Worked example: substitutions in a nanobody against an IS3 family transposase

The target is an IS3 family transposase from Ktedonobacterales, an enzyme of the kind that moves insertion sequences within DNA; the chain used here may be only one of its domains. The binder is a nanobody, a single antibody domain that reaches its target mainly through three loops, CDR1, CDR2 and CDR3. All structures and binding effects described here were computed, not observed in an experiment.

Target sequence: MEVSESGYYAWKNREPSQHGREDARLSAQIQQIFLEHRQLYGSPRIHAVLKERGIACSRKRVARLMQQLGLSAQTKPSRKPTTTS

Starting nanobody: QVQLQESGGGLVQAGSSLRLACAATGSSLSPINMGWYRQAPGKQRGMVAIINEDGETDYADSVKGRFTISRDNAKNTVYLQMNSLKPEDTATYYCHAIYEDTSYYYPSYYKYWGQGTQVTVSS

Structure prediction before any mutation:
């Protein structure tokens, strides 16, 4: 099966900037932490884990990357408000 | 071989300032994170301040507002400006650096420590 030339070159020539490399690096770690903690951690807790690992980043950057990855912490189930009719 | 060379420690009175420096040498790569950790006798080594290549920082709560970390990426050097020093800041301060090797599809991460520099704050 032939690999398209444009697909190959797009993949090979995709080199992120320094900021983009840091985003990719952090995104991988955020995803790993998120899965390790049963999808219960939001961005403040994930940021705390990164800090424990010696990895500096802003909370805002963690939140942005989680949004880009489609990750959001699961919330505790809440009881529906009782409505009377 | 990566070497971290610390300087700037000493004995000072409470309320004084000190500036620590740590230069990373021995690699063609630049560290992705640098920082300072400290260990007082009988305590575990703890993070004081860390900084990434983009200049984003994190601090231990006990030093926020008093300590400032900065780095010079061209020199692979990290600094810790320590203001309003307290006796509880007395510790051995260790430089820390994290390197990423992207020679392969899966990056490898390497962590290095300096030998430590003593900071003693008398009341």
């Amino acid at each position: 099966m032939e690999v398209s030339e444009s697909g190959y070159y797009a993949w090979k020539n995709r080199e992120p900037s320094q900021h983009g490399r840091e985003d990719a690096r952090l995104s991988a770690q955020i995803q790993q932490i998120f899965l390790e903690h049963r999808q219960l951690y939001g961005s403040p807790r994930i940021h705390a884990v990164l800090k424990e690992r010696g990895i500096a980043c802003s909370r805002k950057r963690v939140a942005r990357l989680m949004q880009q990855l489609g990750l959001s912490a699961q919330t505790k189930p809440s009881r529906k408000p009782t409505t009377t009719s | 071989q990566v070497q971290l060379q610390e300087s700037g420690g000493g004995l000072v009175q409470a309320g004084s300032s000190l500036r620590l420096a740590c230069a990373a040498t021995g690699s063609s790569l630049s560290p992705i994170n640098m920082g300072w950790y400290r260990q007082a006798p009988g305590k575990q080594r703890g993070m004081v301040a860390i900084i990434n290549e983009d200049g984003e920082t994190d601090y231990a709560d006990s030093v926020k507002g008093r300590f400032t970390i900065s780095r010079d990426n061209a020199k692979n050097t990290v600094y810790l400006q320590m203001n309003s020093l307290k006796p509880e800041d007395t510790a051995t301060y260790y430089c820390h650096a994290i390197y990423e090797d992207t020679s392969y599809y899966y990056p490898s991460y390497y962590k290095y420590w300096g030998q430590g520099t003593q900071v003693t704050v008398s009341s």

Residues are numbered sequentially along each chain. In the starting model, the nanobody faced a target surface rich in positive charge (R25 and K51 on helices, and R61), beside a loop running from G54 to S58. Binder CDR2 did most of the work: I50 packed against K51, G54, I55 and A56, while N52, D54, E56 and D58 made polar contacts. CDR1 added I32 and N33, and CDR3 added E100, paired with R25. This design was the first current lead. Each variant was built on the current lead, and its substitutions were carried forward only if it was predicted to bind better.

The first variant was I32L+E56D. In the lead, I32 in CDR1 packed on target R25, and E56 in CDR2 packed on C57 and R61, hydrogen-bonded to S58 and formed a salt bridge with R61. Think of I32L+E56D as a large predicted downgrade to binding; it was set aside. The model gave no reliable placement for either new residue. Aspartate keeps the charge but is shorter, so it may not have sustained all of E56's contacts.

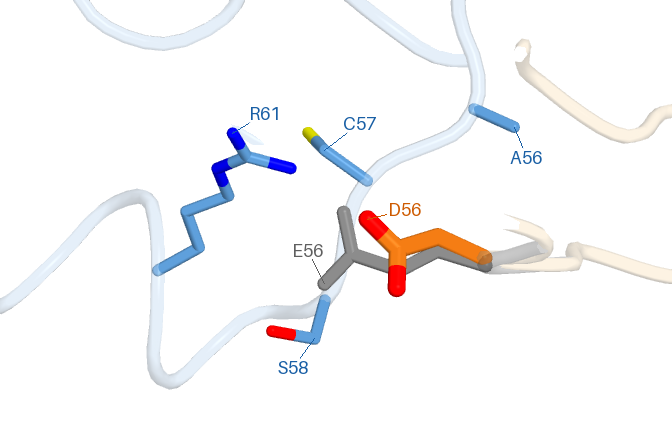
Close-up of E56D laid onto the earlier design's pose, with the old side chain in gray, the new one in orange, and target residues A56, C57, S58 and R61 in blue. Here and below, any dashes link polar atoms that lie close in one sampled model; the text goes by what most predictions agree on, which may be fewer bonds.

The next variant was N52W+Y105K. The side chain of N52, in CDR2, hydrogen-bonded to the backbone of target A56; Y105, in CDR3, made only faint contact with W11. This variant was predicted to associate far less readily than the current lead, which stayed in place. No dependable pose emerged. Tryptophan is much larger than asparagine and lacks its amide, which probably cost the bond to A56.

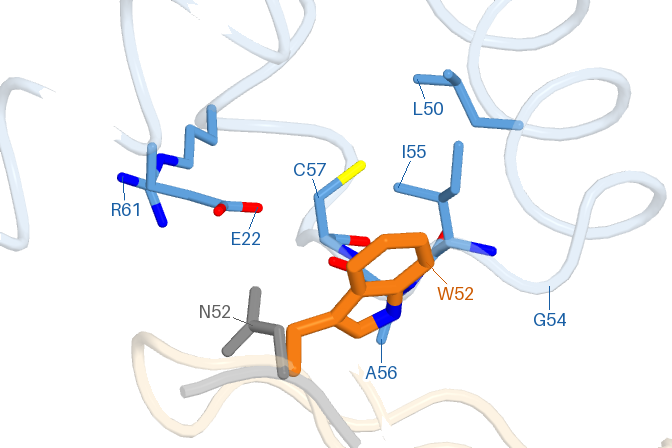
Close-up of N52W laid onto the earlier design's pose, with target residues including G54, I55, A56 and C57.

N52V+Y105L changed the same two positions, with the same contacts at stake. Under N52V+Y105L, the interface with the target was expected to become much weaker, and the lead was retained. Again the new side chains could not be placed with confidence. Valine is small but also has no amide, so the missing polar group is a likelier common cause than bulk, although position 105 changed both times.

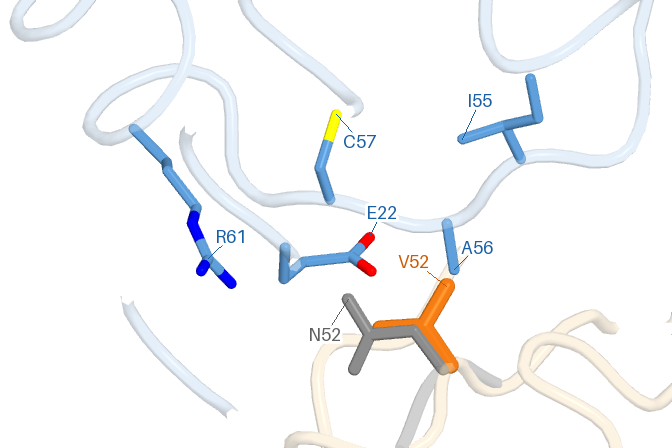
Close-up of N52V laid onto the earlier design's pose, with target residues E22, I55, A56, C57 and R61.

I32D+D54Y altered CDR1 and CDR2 together. I32 packed on target R25, while D54 hydrogen-bonded to Q18 and H19 and formed a salt bridge with R61. The predictions made I32D+D54Y a large downgrade to binding, so neither substitution was kept. Neither residue had a trustworthy position in the model. Tyrosine carries no charge to pair with R61, which may have contributed.

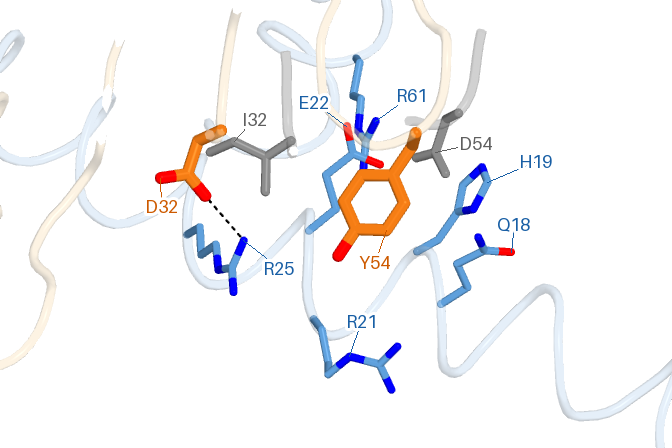
Close-up of I32D and D54Y, with target residues Q18, H19, R21, E22, R25 and R61.

In S30I+E53R, S30 of CDR1 had no lasting contact with the target. E53 of CDR2 hydrogen-bonded to Q18 through its backbone, and its negative charge lay near that of target E22. The variant was predicted to associate less readily than the current lead, which was kept. Arginine should have relieved the repulsion from E22, yet the model offered no clear pose, and the contacts do not explain the result.

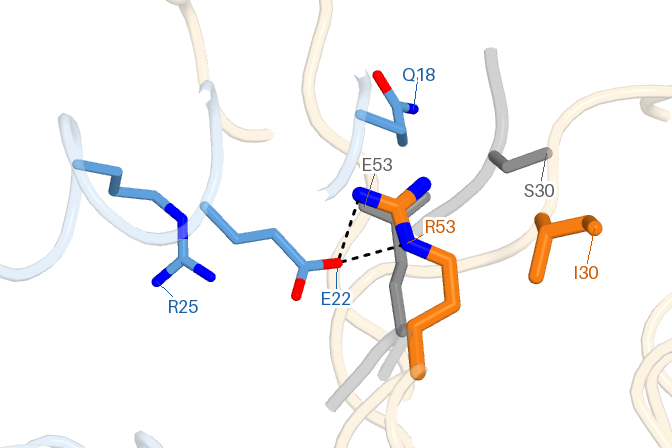
Close-up of S30I and E53R, with target residues Q18, E22 and R25.

N33Q+I50L kept the general chemistry at both positions. N33, in CDR1, packed on target I55 and bonded to the backbone of A56; I50, in CDR2, packed on K51, G54, I55 and A56. Under N33Q+I50L, the interface was expected to become much weaker, and the lead did not change. The new contacts were unresolved. Leucine is as greasy as isoleucine but differently branched, so shape may matter here.

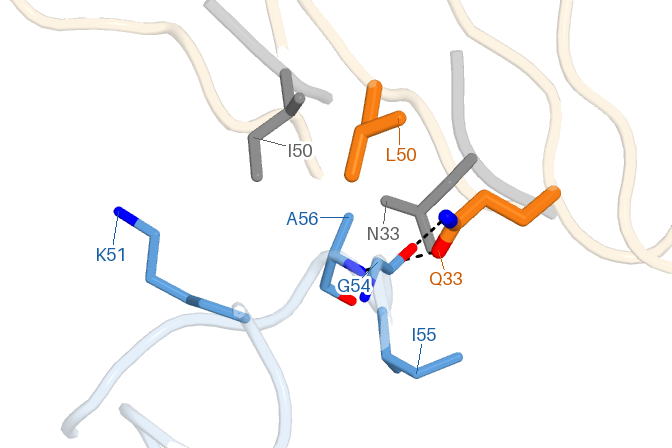
Close-up of N33Q and I50L, with target residues K51, G54, I55 and A56.

D58A+Y105W came next. D58, in CDR2, hydrogen-bonded to target H47 and packed on K51, while Y105 remained at the edge of W11. Think of D58A+Y105W as another large predicted downgrade to binding; it was discarded. The model did not settle on a pose. Alanine removed a negative charge beside K51, a plausible part of the loss.

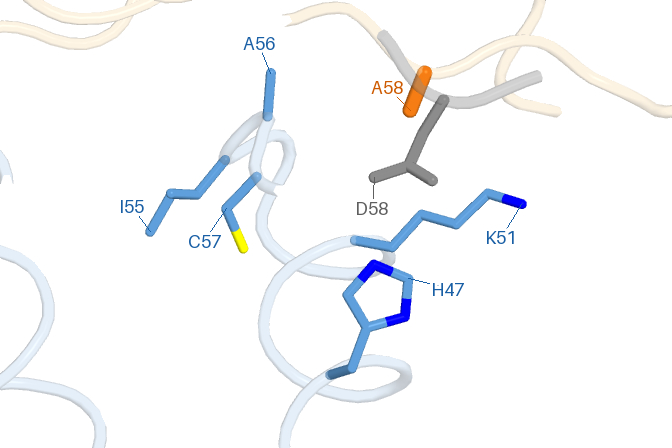
Close-up of D58A, with target residues H47, K51, I55, A56 and C57.

I50T+Y59H changed two CDR2 residues. I50 packed on K51 and the G54–A56 stretch of the target, and Y59 hydrogen-bonded to K51 through its backbone. This variant was predicted to associate far less readily than the current lead, which was retained. Neither replacement could be placed reliably. Threonine is smaller than isoleucine and probably filled the contact less well.

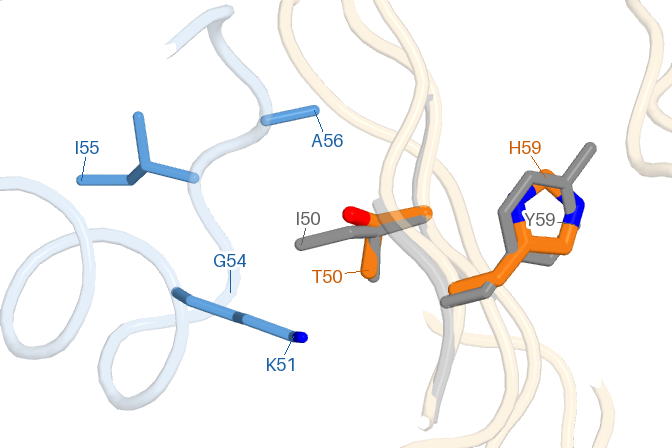
Close-up of I50T and Y59H laid onto the earlier design's pose, with target residues K51, G54, I55 and A56.

I32L+E56A paired the earlier I32L with a different change at 56. I32 packed on target R25, and E56 contacted C57, S58 and R61. Under I32L+E56A, the interface was expected to become much weaker, and the lead stood. No firm pose was found. Alanine can offer neither a salt bridge to R61 nor a side-chain hydrogen bond to S58, a likely contributor.

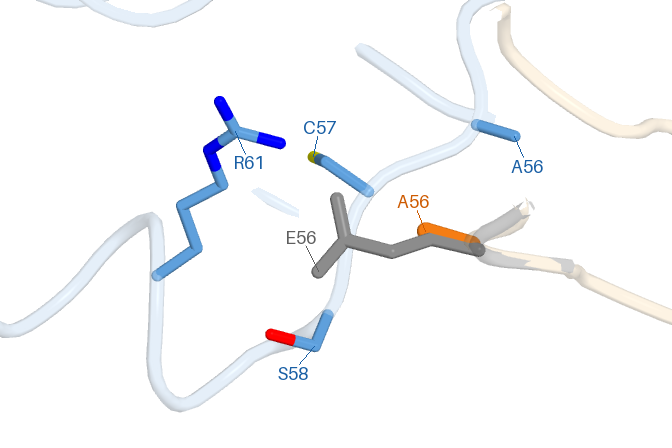
Close-up of E56A laid onto the earlier design's pose, with target residues A56, C57, S58 and R61.

E56H+E100Q replaced two acidic residues, E56 in its contacts with C57, S58 and R61, and E100 of CDR3, which packed on and formed a salt bridge with R25. The predictions made E56H+E100Q a large downgrade to binding, and it was dropped. The new contacts could not be read with confidence. Both substitutions removed negative charge facing target arginines, which probably hurt.

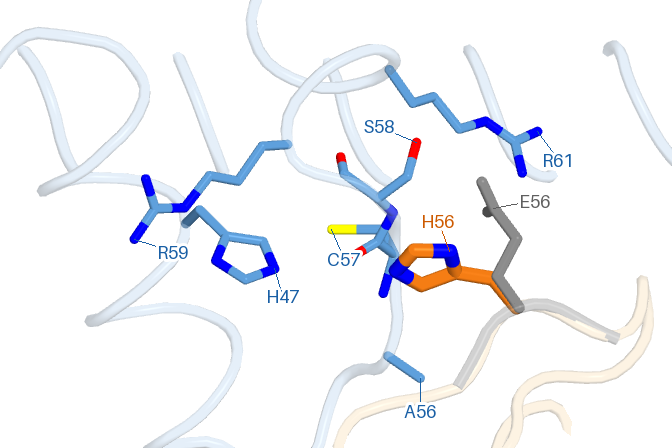
Close-up of E56H laid onto the earlier design's pose, with target residues H47, A56, C57, S58, R59 and R61.

I50V+D58S trimmed two CDR2 side chains. I50 packed on K51, G54, I55 and A56 of the target; D58 bonded to H47 and packed on K51. The variant was predicted to associate less readily than the current lead, which remained. The modelled placement was again uncertain. Valine is slightly smaller than isoleucine, and serine has no charge to offer K51; either could have mattered.

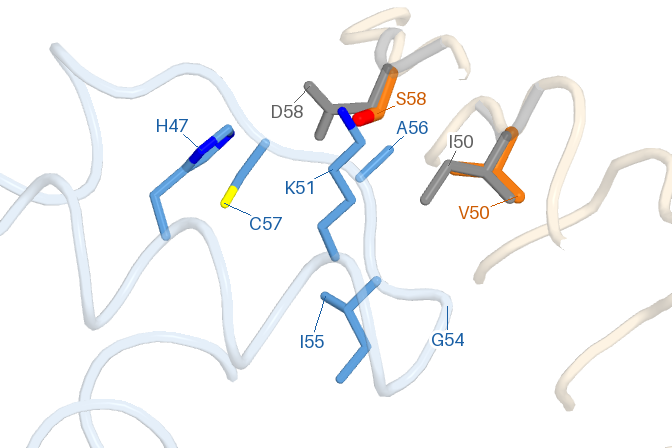
Close-up of I50V and D58S laid onto the earlier design's pose, with target residues H47, K51, G54, I55, A56 and C57.

In E53V+E100L, both glutamates became greasy residues. E53 made its backbone hydrogen bond to Q18 near E22, and E100 was paired with R25. Under E53V+E100L, the interface was expected to become much weaker, and the lead was unchanged. No convincing pose resulted. Leucine cannot form a salt bridge with R25, a reasonable partial explanation.

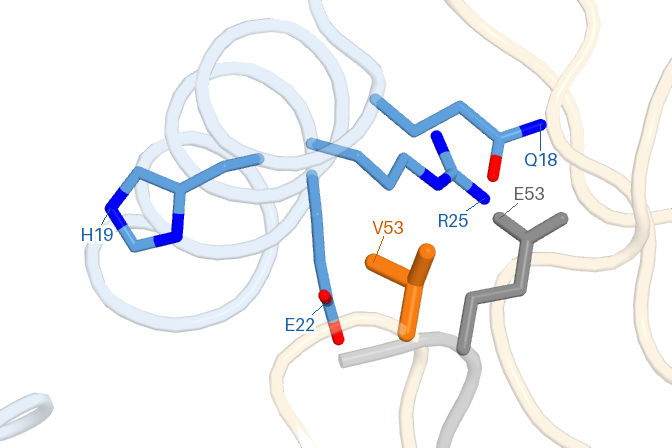
Close-up of E53V, with target residues Q18, H19, E22 and R25.

L29S+I98T turned to residues with little part in the interface. L29, in CDR1, had no steady target contact, and I98, in CDR3, only grazed R53 and G54. Think of L29S+I98T as a predicted upgrade to binding; both substitutions were carried forward into a new current lead. Neither new residue held a steady contact, but the pose shifted. Binder Y37 gained hydrogen bonds to the backbone of E52 and G54, and N33 now packed on G54, while E53 and D54 lost their bonds to Q18. The gain may come from this resettling, and the two substitutions cannot be separated.

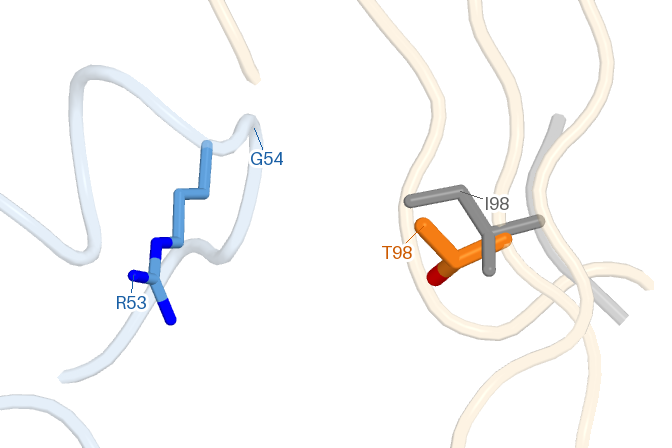
Close-up of I98T, with target residues R53 and G54.

Y59F+Y110E was built on that lead. Y59 hydrogen-bonded to target K51 through its backbone, and Y110, in CDR3, had no steady contact. This variant was predicted to associate more readily than the current lead and replaced it, so both substitutions were kept. F59 retained the backbone bond, as expected when only the side chain's hydroxyl is removed. E110 still touched nothing steadily, and E100 no longer packed on R21. The contacts do not explain the gain.

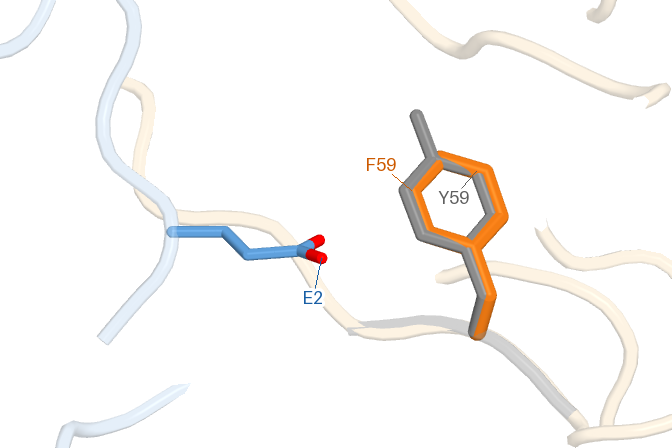
Close-up of Y59F, with the old binder laid onto the new pose and target residue E2.

D58V+Y109V followed. In the new lead, D58 packed on and formed a salt bridge with K51, and Y109, in CDR3, hydrogen-bonded to E22 and packed on E22, R25, Q29 and I55. Under D58V+Y109V, the interface was expected to become much weaker, and the lead was kept. The model gave no secure pose. Valine has neither aspartate's charge nor tyrosine's reach, so both positions may have lost contacts.

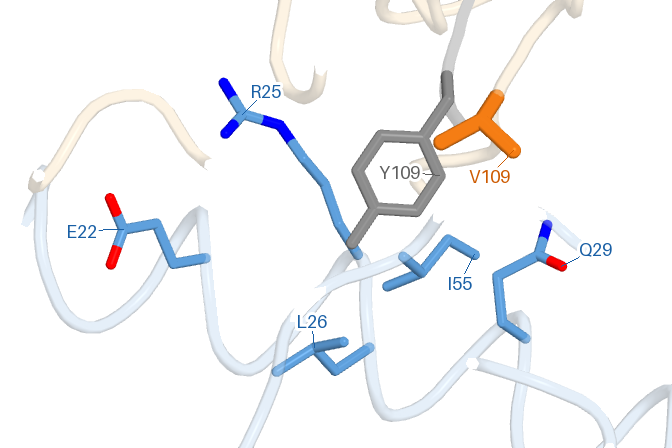
Close-up of Y109V, with target residues E22, R25, L26, Q29 and I55.

E56I+F59L returned to CDR2. In this lead, E56 only skimmed target A56, C57 and S58, while F59 kept its backbone bond to K51. The predictions made E56I+F59L a roughly neutral edit for binding, so the lead was not replaced. I56 packed on C57, and L59 preserved the backbone bond. With little contact at stake at position 56, a small effect is unsurprising.

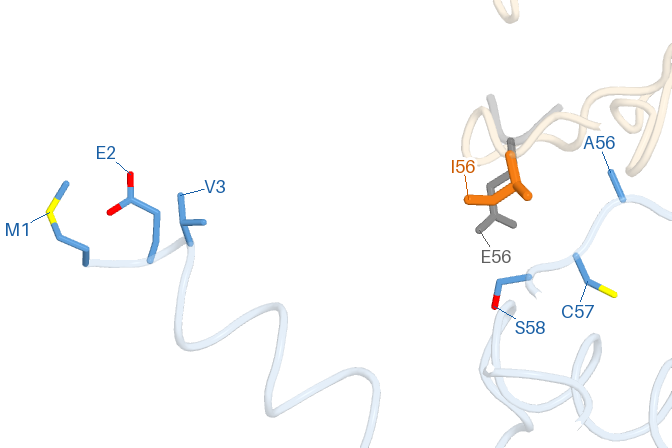
Close-up of E56I, with target residues M1, E2, V3, A56, C57 and S58.

I32M+K111R changed CDR1 and CDR3. I32 packed on target R25, and K111 lay at the margin of R53. The variant was predicted to associate less readily than the current lead, which was retained. M32 still packed on R25, and R111 gained packing and a hydrogen bond to the backbone of R53, but Y109 lost its packing on E22. That loss may have outweighed the gain, though the contacts do not settle it.

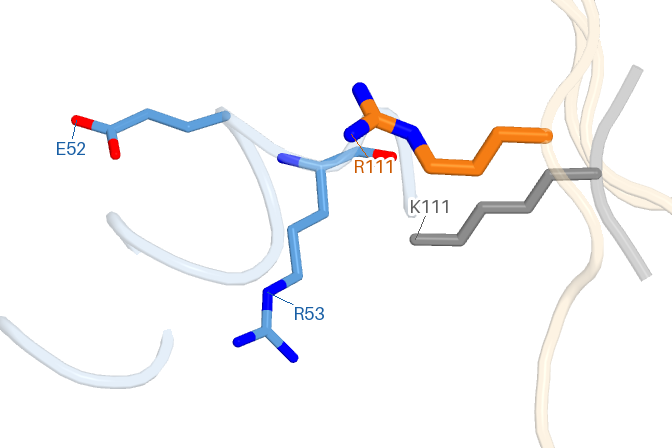
Close-up of K111R, with target residues E52 and R53.

The best design overall was therefore the starting nanobody with L29S, I98T, Y59F and Y110E, predicted to bind far better than the start, through an interface modelled with moderate confidence.

Final nanobody: QVQLQESGGGLVQAGSSLRLACAATGSSSSPINMGWYRQAPGKQRGMVAIINEDGETDFADSVKGRFTISRDNAKNTVYLQMNSLKPEDTATYYCHATYEDTSYYYPSYEKYWGQGTQVTVSS

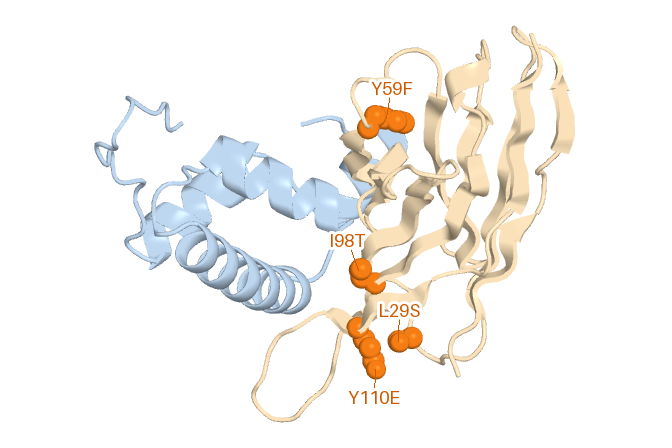
The whole final complex, with the target in pale blue, the binder in pale orange, and the side chains that differ from the start as orange spheres.

The predictions favor a binder that answers this target's positive surface with acidic side chains and fits closely against its G54–A56 loop. At position 58, an aspartate facing K51 was favored over alanine, serine and valine; at 100, a glutamate facing R21 and R25 was favored over glutamine and leucine. At 50, isoleucine was favored over leucine, valine and threonine, which suggests a demand for shape as well as greasiness. At 52, asparagine, bonded to the backbone of A56, was favored over tryptophan and valine. I32, N33 and Y109 also look worth keeping. These are cautious lessons, because every substitution was tested in a pair.

Position 56 depended on the pose: glutamate seemed important while it held S58 and R61, but isoleucine was tolerated, alongside F59L, once those contacts had faded. Position 59 contacts K51 through its backbone, and phenylalanine or leucine there kept that bond. The predictions advise against removing acids that face R25 or K51, or resizing residues packed against the loop. They also suggest that polar or charged substitutions away from direct contact, such as those at 29, 98 and 110, can accompany better predicted binding, even where the contacts do not show why.